The target is a DUF2218 domain-containing protein from Pseudomonas: MTISRATVQTDQPGRYILRLSKHWGHKFAVTFDNERSHIDLGDSICELVADSNALHVVLHAPDELTDELQVVIAEHLQRFAPRETQLSFVWTQDNEQGNLKA

The starting binder is a 121-residue nanobody, numbered sequentially rather than by an antibody scheme: EVQLVESGGGLVQPGGSLRLSCAASGFMFILYWMSWVRQAPGKGLEWIGRISDDDDPAYNPSLKSLVTISRDNSKNTLYLQMNSLRAEDTATYYCATVTYTGGDGYEMGYWGQGTTVTVSS

Predicted structure:
């Protein structure tokens, strides 16, 4: 299991929480409110957390799925963005060796 | 490993119908937009259409009345229904994933090896 994170700068984090949670709620077990979402993708978990000027994305996935799911999540969020808005994703990964320092 | 395997091709008479399948494995099919593309002998690739991860299809306008794209996420399978087939529909038919590249941009990602349809009188 790999934990990876991206912080997306936006003045509308609630937009993405609502839209992605409703979108995937037709297919997956999703629990969300205005500030958080927990999306159970089966072998993986996608969490969204609103901050005043950012959306925090946390992905828990097997190592072999991590790169794929990072791309899928970013693509879905970008589709929900206003037309002219380009979201920026910089993924950082926690691994077991990296986690031991925190 | 990612695999896309097309099937259902073969010889069909003009005016006939045919349903192609694309069996997917090695990735989370339910999350992906999927597409069908064909290549007639000696010609370039022609986009047939795509279907979103929410089952929302879009088609090449010149083919829209003749084709239907659907998916069954429980079977990891993409479908192409073709009706009123003509000799010009003779081609190798490929399924592919679709990758969003921003703005209005989309690219094909993973490709199947294709299935051949021959429409012959």

The site is mostly helical, with a hydrophobic patch (Trp24, Phe28, Leu69, Val72) among charged residues (Lys27, Glu68, Glu75, Arg79). The binder's CDR1 covers the patch, its CDR2 meets target His23, Lys27 and His76, and its CDR3 lies along target Glu75, Gln78 and Arg79. All structures and binding outcomes here are computed, not measured.

## Candidate 1: Ile30Arg

Swapping in Ile30Arg is predicted to give a far weaker binder than the starting design, our first incumbent. Ile30 in CDR1 rests against target Lys27 and makes a backbone hydrogen bond to it. The mutant cannot be placed reliably, so repulsion between arginine and that lysine is only a plausible explanation.

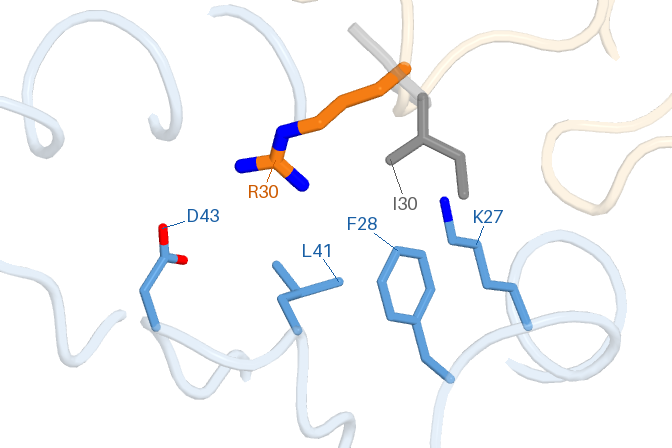
Ile30Arg near target Lys27, Phe28, Leu41 and Asp43, with the old side chain gray, the new one orange and target residues blue. In every panel, a dashed line is a polar contact in that particular model; only those that persist from model to model count as bonds in the text.

## Candidate 2: Trp33Gln

Trp33Gln yields a binder expected to grip more firmly, and it becomes the incumbent. Glutamine keeps the tryptophan's contact with target Arg79 and adds a hydrogen bond to target Glu75, suggesting that a neutral amide suits this charged pair. Binder Thr101 also gains a backbone hydrogen bond to target Gln86.

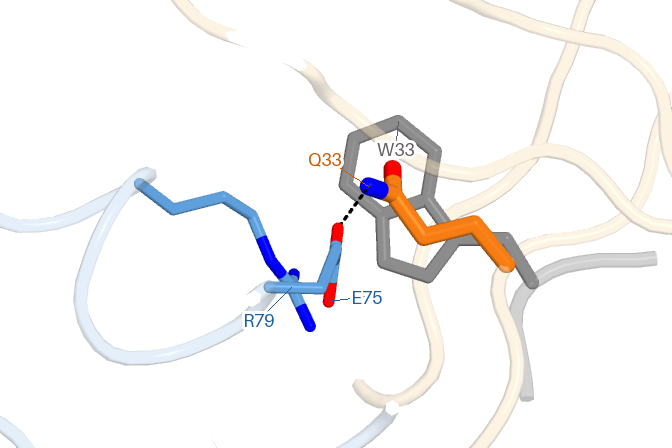
Trp33Gln with target Glu75 and Arg79.

## Candidate 3: Ile30Asp

The predicted outcome for Ile30Asp is a loss against the incumbent. The backbone hydrogen bond to target Lys27 survives, but the packing does not. Nonpolar contact with the lysine's long side chain seems more useful here than an opposite charge.

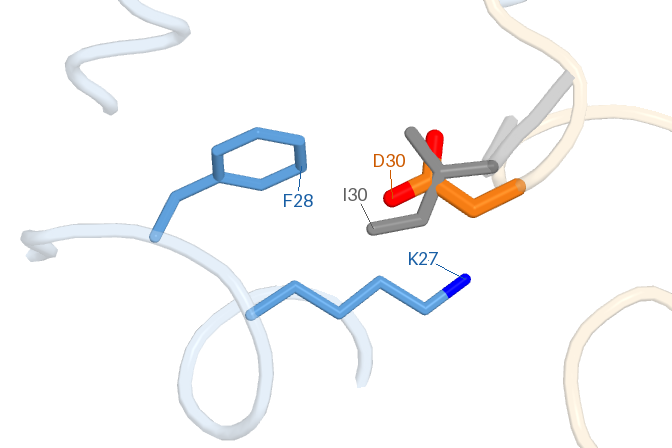
Ile30Asp with target Lys27 and Phe28.

## Candidate 4: Gly103Trp

For Gly103Trp, the computed outlook is neutral, so the incumbent stays. Gly103 in CDR3 only grazes target Arg83, whereas tryptophan lies against target Gln86. Adding a large ring at this polar loop apparently buys little.

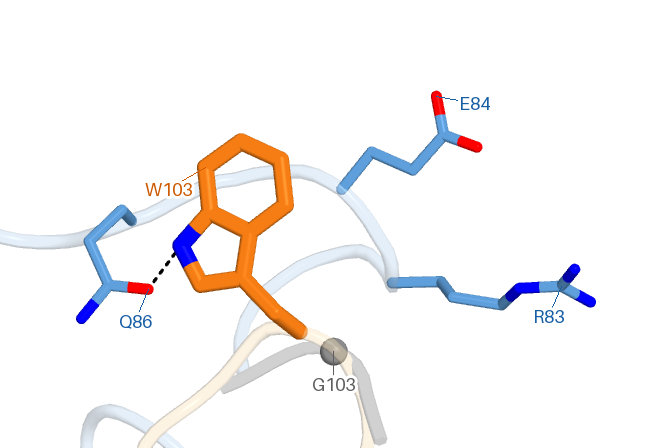
Gly103Trp with target Arg83, Glu84 and Gln86.

## Candidate 5: Asp104Gly

Asp104Gly appears beneficial to predicted binding and joins Trp33Gln in the incumbent. The aspartate forms a salt bridge with target Arg83, which glycine hardly reaches, so the contacts do not explain the gain. Perhaps glycine lets CDR3 adopt a less strained conformation.

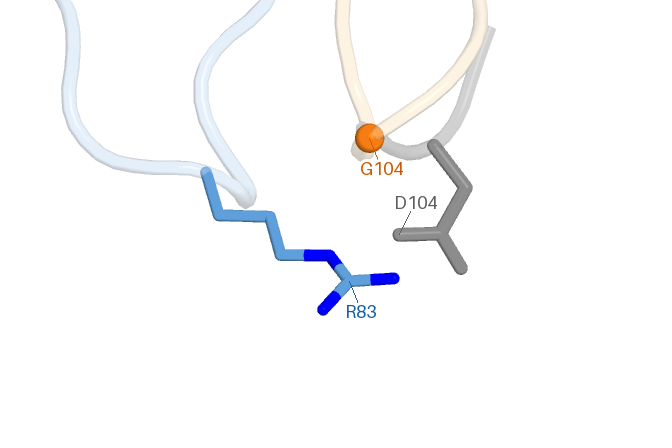
Asp104Gly with target Arg83.

## Candidate 6: Thr99Ile

Thr99Ile registers essentially no change in modelled binding and is not kept. Either side chain at this CDR3 position sits against target Glu75. Both are branched at the beta carbon, and the threonine hydroxyl seems dispensable.

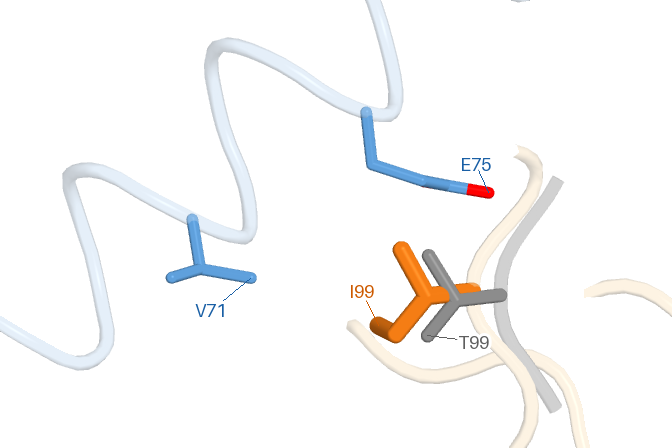
Thr99Ile with target Val71 and Glu75.

## Candidate 7: Tyr32His

Introducing Tyr32His is expected to weaken binding, so tyrosine stays. Histidine preserves the hydrogen bond to target Glu68 and the packing against Glu68 and Val72. Elsewhere, however, binder Gln33 loses its packing with target Arg79, while target Glu75 loses its packing with binder Thr99 and its backbone hydrogen bond from binder Tyr100. The smaller ring may seat the loops differently.

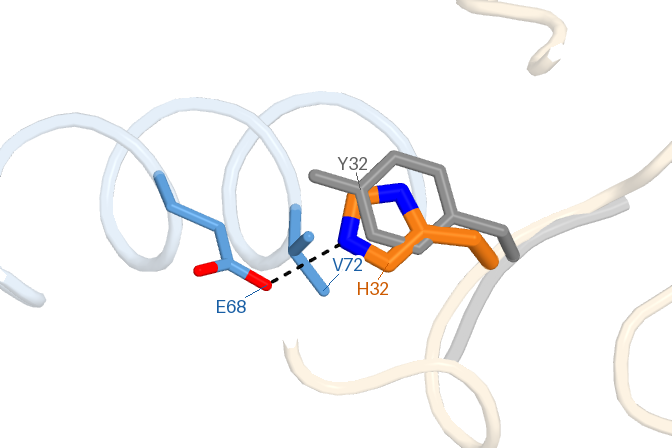
Tyr32His with target Glu68 and Val72.

## Candidate 8: Met28Arg

Met28Arg gives a binder predicted to hold about as firmly as the incumbent, which remains in place. Both residues make a backbone hydrogen bond to target Glu68. Arginine gives up methionine's contact with target Leu69 for a salt bridge to target Asp43 and a hydrogen bond to the backbone of target Leu41. The polar gains seem to offset the hydrophobic loss.

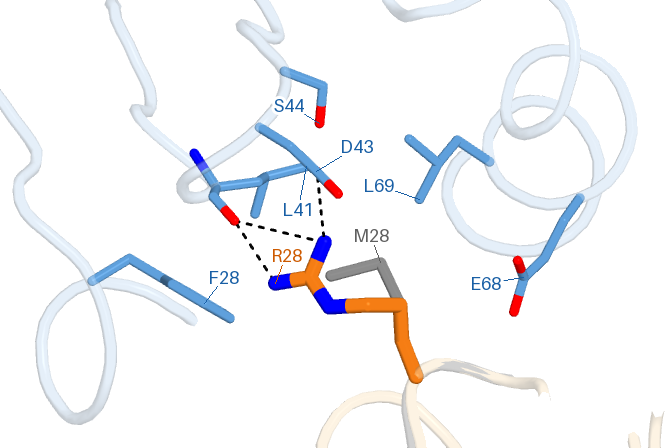
Met28Arg with target Phe28, Leu41, Asp43, Glu68 and Leu69.

## Candidate 9: Gln33Trp

The computed result for Gln33Trp is a large loss. Glutamine hydrogen-bonds to target Glu75 and leans on target Arg79, whereas restoring tryptophan leaves no trustworthy model of the complex. The starting design accommodates tryptophan and differs only in having Asp104, so the cost may depend on CDR3. Both comparisons favor glutamine.

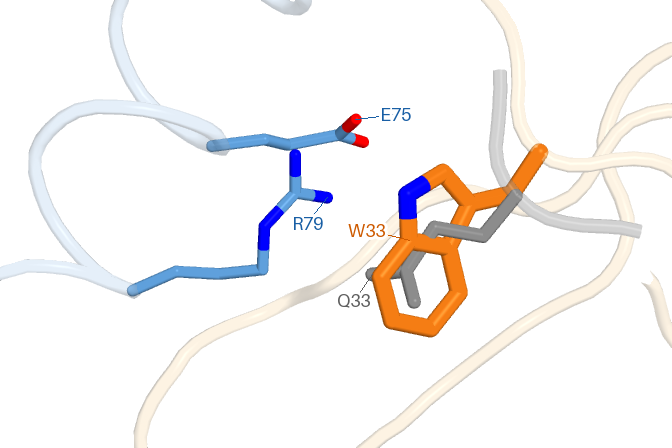
Gln33Trp with target Glu75 and Arg79.

## Candidate 10: Thr101Trp

With Thr101Trp, the predicted outlook is strongly negative. Threonine's backbone hydrogen bond to target Gln86 gives way to a glancing contact, and neighboring binder Tyr100 loses its own to target Glu75. The bulky indole probably displaces this stretch of CDR3.

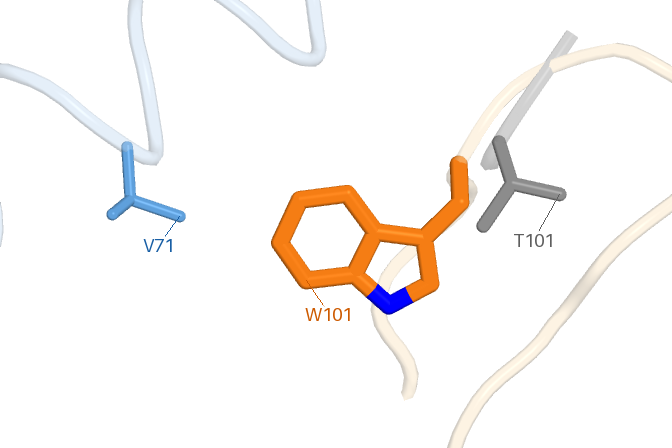
Thr101Trp with target Val71.

## Candidate 11: Met28Trp

Met28Trp looks highly detrimental to modelled binding. Tryptophan retains contact with target Leu69 and reaches target Phe28 and Leu41, but the backbone hydrogen bond to target Glu68 disappears. Binder Ile30 also stops packing against target Lys27. The extra hydrophobic contact seems to come at the price of shifting CDR1.

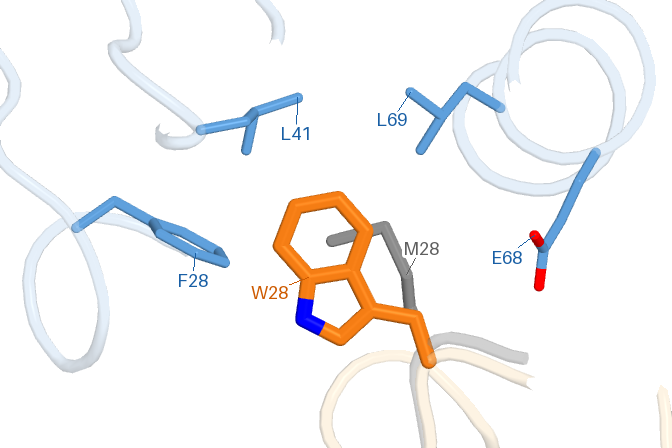
Met28Trp with target Phe28, Leu41, Glu68 and Leu69.

## Candidate 12: Thr101Tyr

Thr101Tyr comes out as a predicted regression from the incumbent. Tyrosine keeps the backbone hydrogen bond to target Gln86, so the contacts offer no clear cause. Taken with the larger loss for tryptophan, this suggests that aromatic bulk fits poorly here.

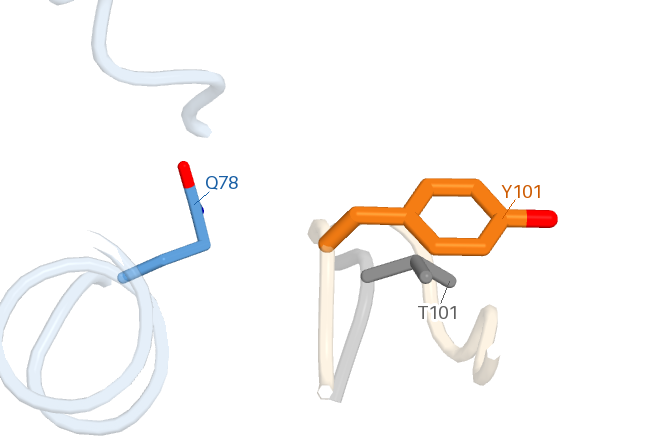
Thr101Tyr with target Gln78.

## Candidate 13: Gly103Asp

Putting in Gly103Asp is expected to leave a much weaker binder. Glycine brushes target Arg83 and Gln86, and aspartate only the latter. Binder Thr99 no longer rests against target Glu75, and binder Tyr100 loses both its backbone hydrogen bond to that glutamate and its packing with target Arg79. Since tryptophan is tolerated here, albeit before Asp104Gly, charge or backbone preference is a likelier cause than size.

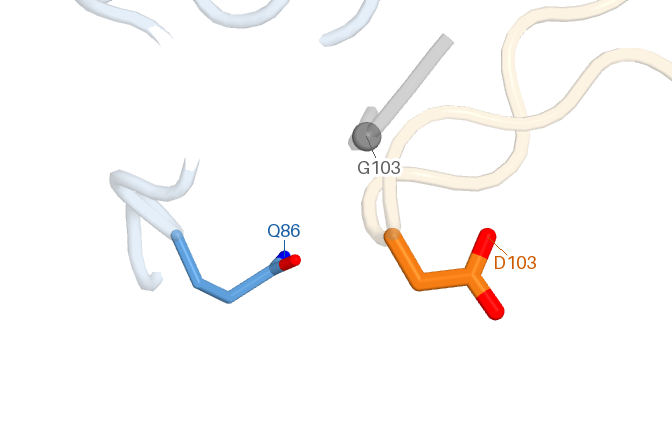
Gly103Asp with target Gln86, the old binder superposed on the new pose.

## Candidate 14: Tyr32Trp

Tyr32Trp produces a firmer predicted grip and is carried into the incumbent. Tryptophan maintains the hydrogen bond to target Glu68 and the packing against Glu68 and Val72, and it extends to target Val71. The indole presumably covers more of the helix's nonpolar surface while still offering a hydrogen-bond donor.

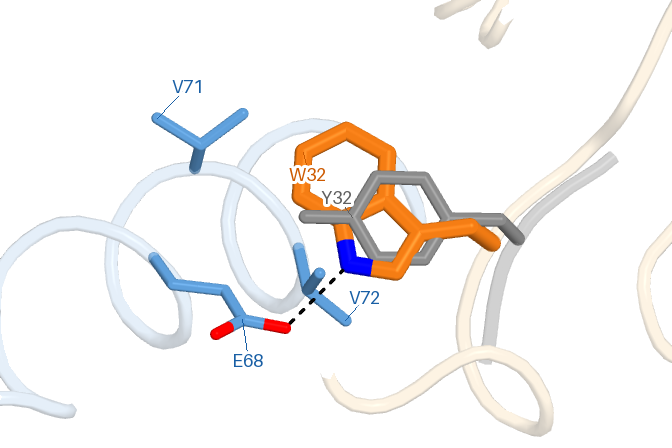
Tyr32Trp with target Glu68, Val71 and Val72.

## Candidate 15: Gln33Glu

Against this incumbent, Gln33Glu is a computed loss. The hydrogen bond to target Glu75 and the packing with target Arg79 both go, leaving a carboxylate close to the acidic Glu75. Because the shape hardly changes, repulsion and loss of the amide donor are the likely causes.

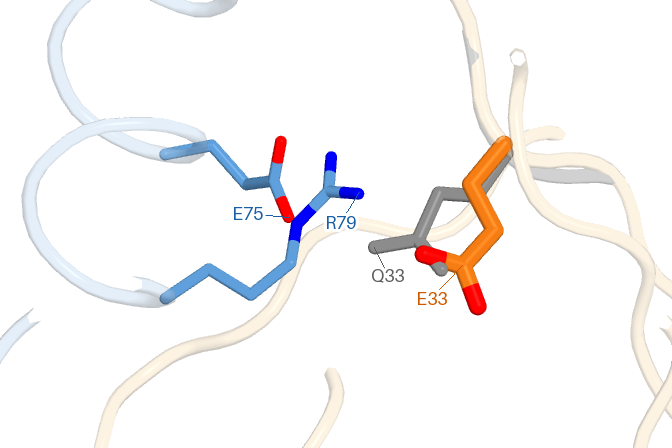
Gln33Glu with target Glu75 and Arg79.

## Candidate 16: Gly105Glu

The modelled outlook for Gly105Glu is neutral, and the mutation is not kept. Neither residue makes a persistent contact with the target, which probably explains why this CDR3 position tolerates the charge.

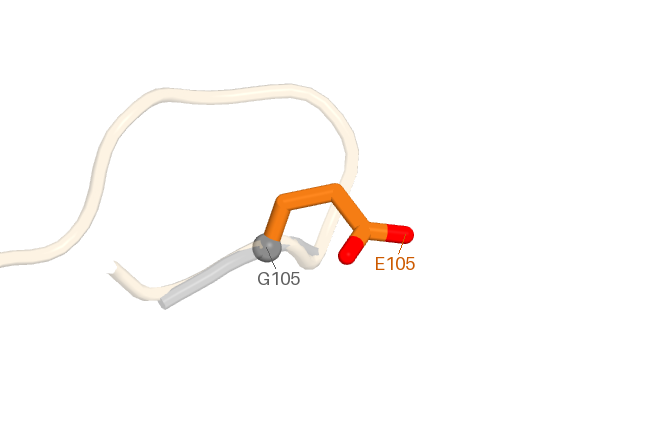
Gly105Glu, with no target residue near enough to draw.

## The resulting design

The best design carries Tyr32Trp + Trp33Gln + Asp104Gly. It is predicted to bind far better than the start, and its interface is modelled with confidence.

Its sequence is: EVQLVESGGGLVQPGGSLRLSCAASGFMFILWQMSWVRQAPGKGLEWIGRISDDDDPAYNPSLKSLVTISRDNSKNTLYLQMNSLRAEDTATYYCATVTYTGGGGYEMGYWGQGTTVTVSS

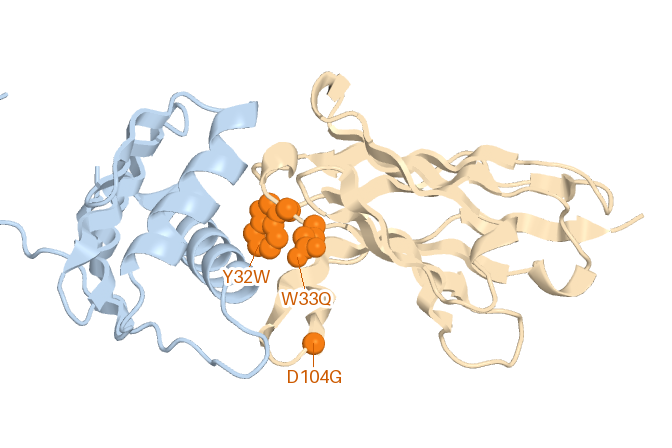
The final complex, with the target pale blue, the binder pale orange and side chains that differ from the start as orange spheres.

## What this target wants

The predictions favor a CDR1 that matches both the nonpolar patch and the charges around it. Binder position 32 does best with a large aromatic donor reaching target Glu68, Val71 and Val72, position 33 with a neutral amide beside target Glu75 and Arg79, and position 30 with isoleucine against target Lys27. Position 28 accepts the long, flexible methionine or arginine.

Binder Leu31 sits against target Trp24, Phe28 and Val72, and binder Asp53 bonds with target His23, Lys27, His76 and Arg79. Binder Tyr100 spans target Glu75, Gln78 and Arg79. None of these binder residues is mutated, so their importance is inferred from contacts alone.

In CDR3, the models favor keeping Thr101 and Gly103 and placing glycine at 104, even at the cost of a salt bridge. They disfavor arginine or aspartate at 30, histidine at 32, acids at 33 or 103, tryptophan at 28 or 33, and large aromatics at 101. Several predicted losses break the backbone hydrogen bond from binder Tyr100 to target Glu75, so any new contact should be weighed against what it disturbs elsewhere.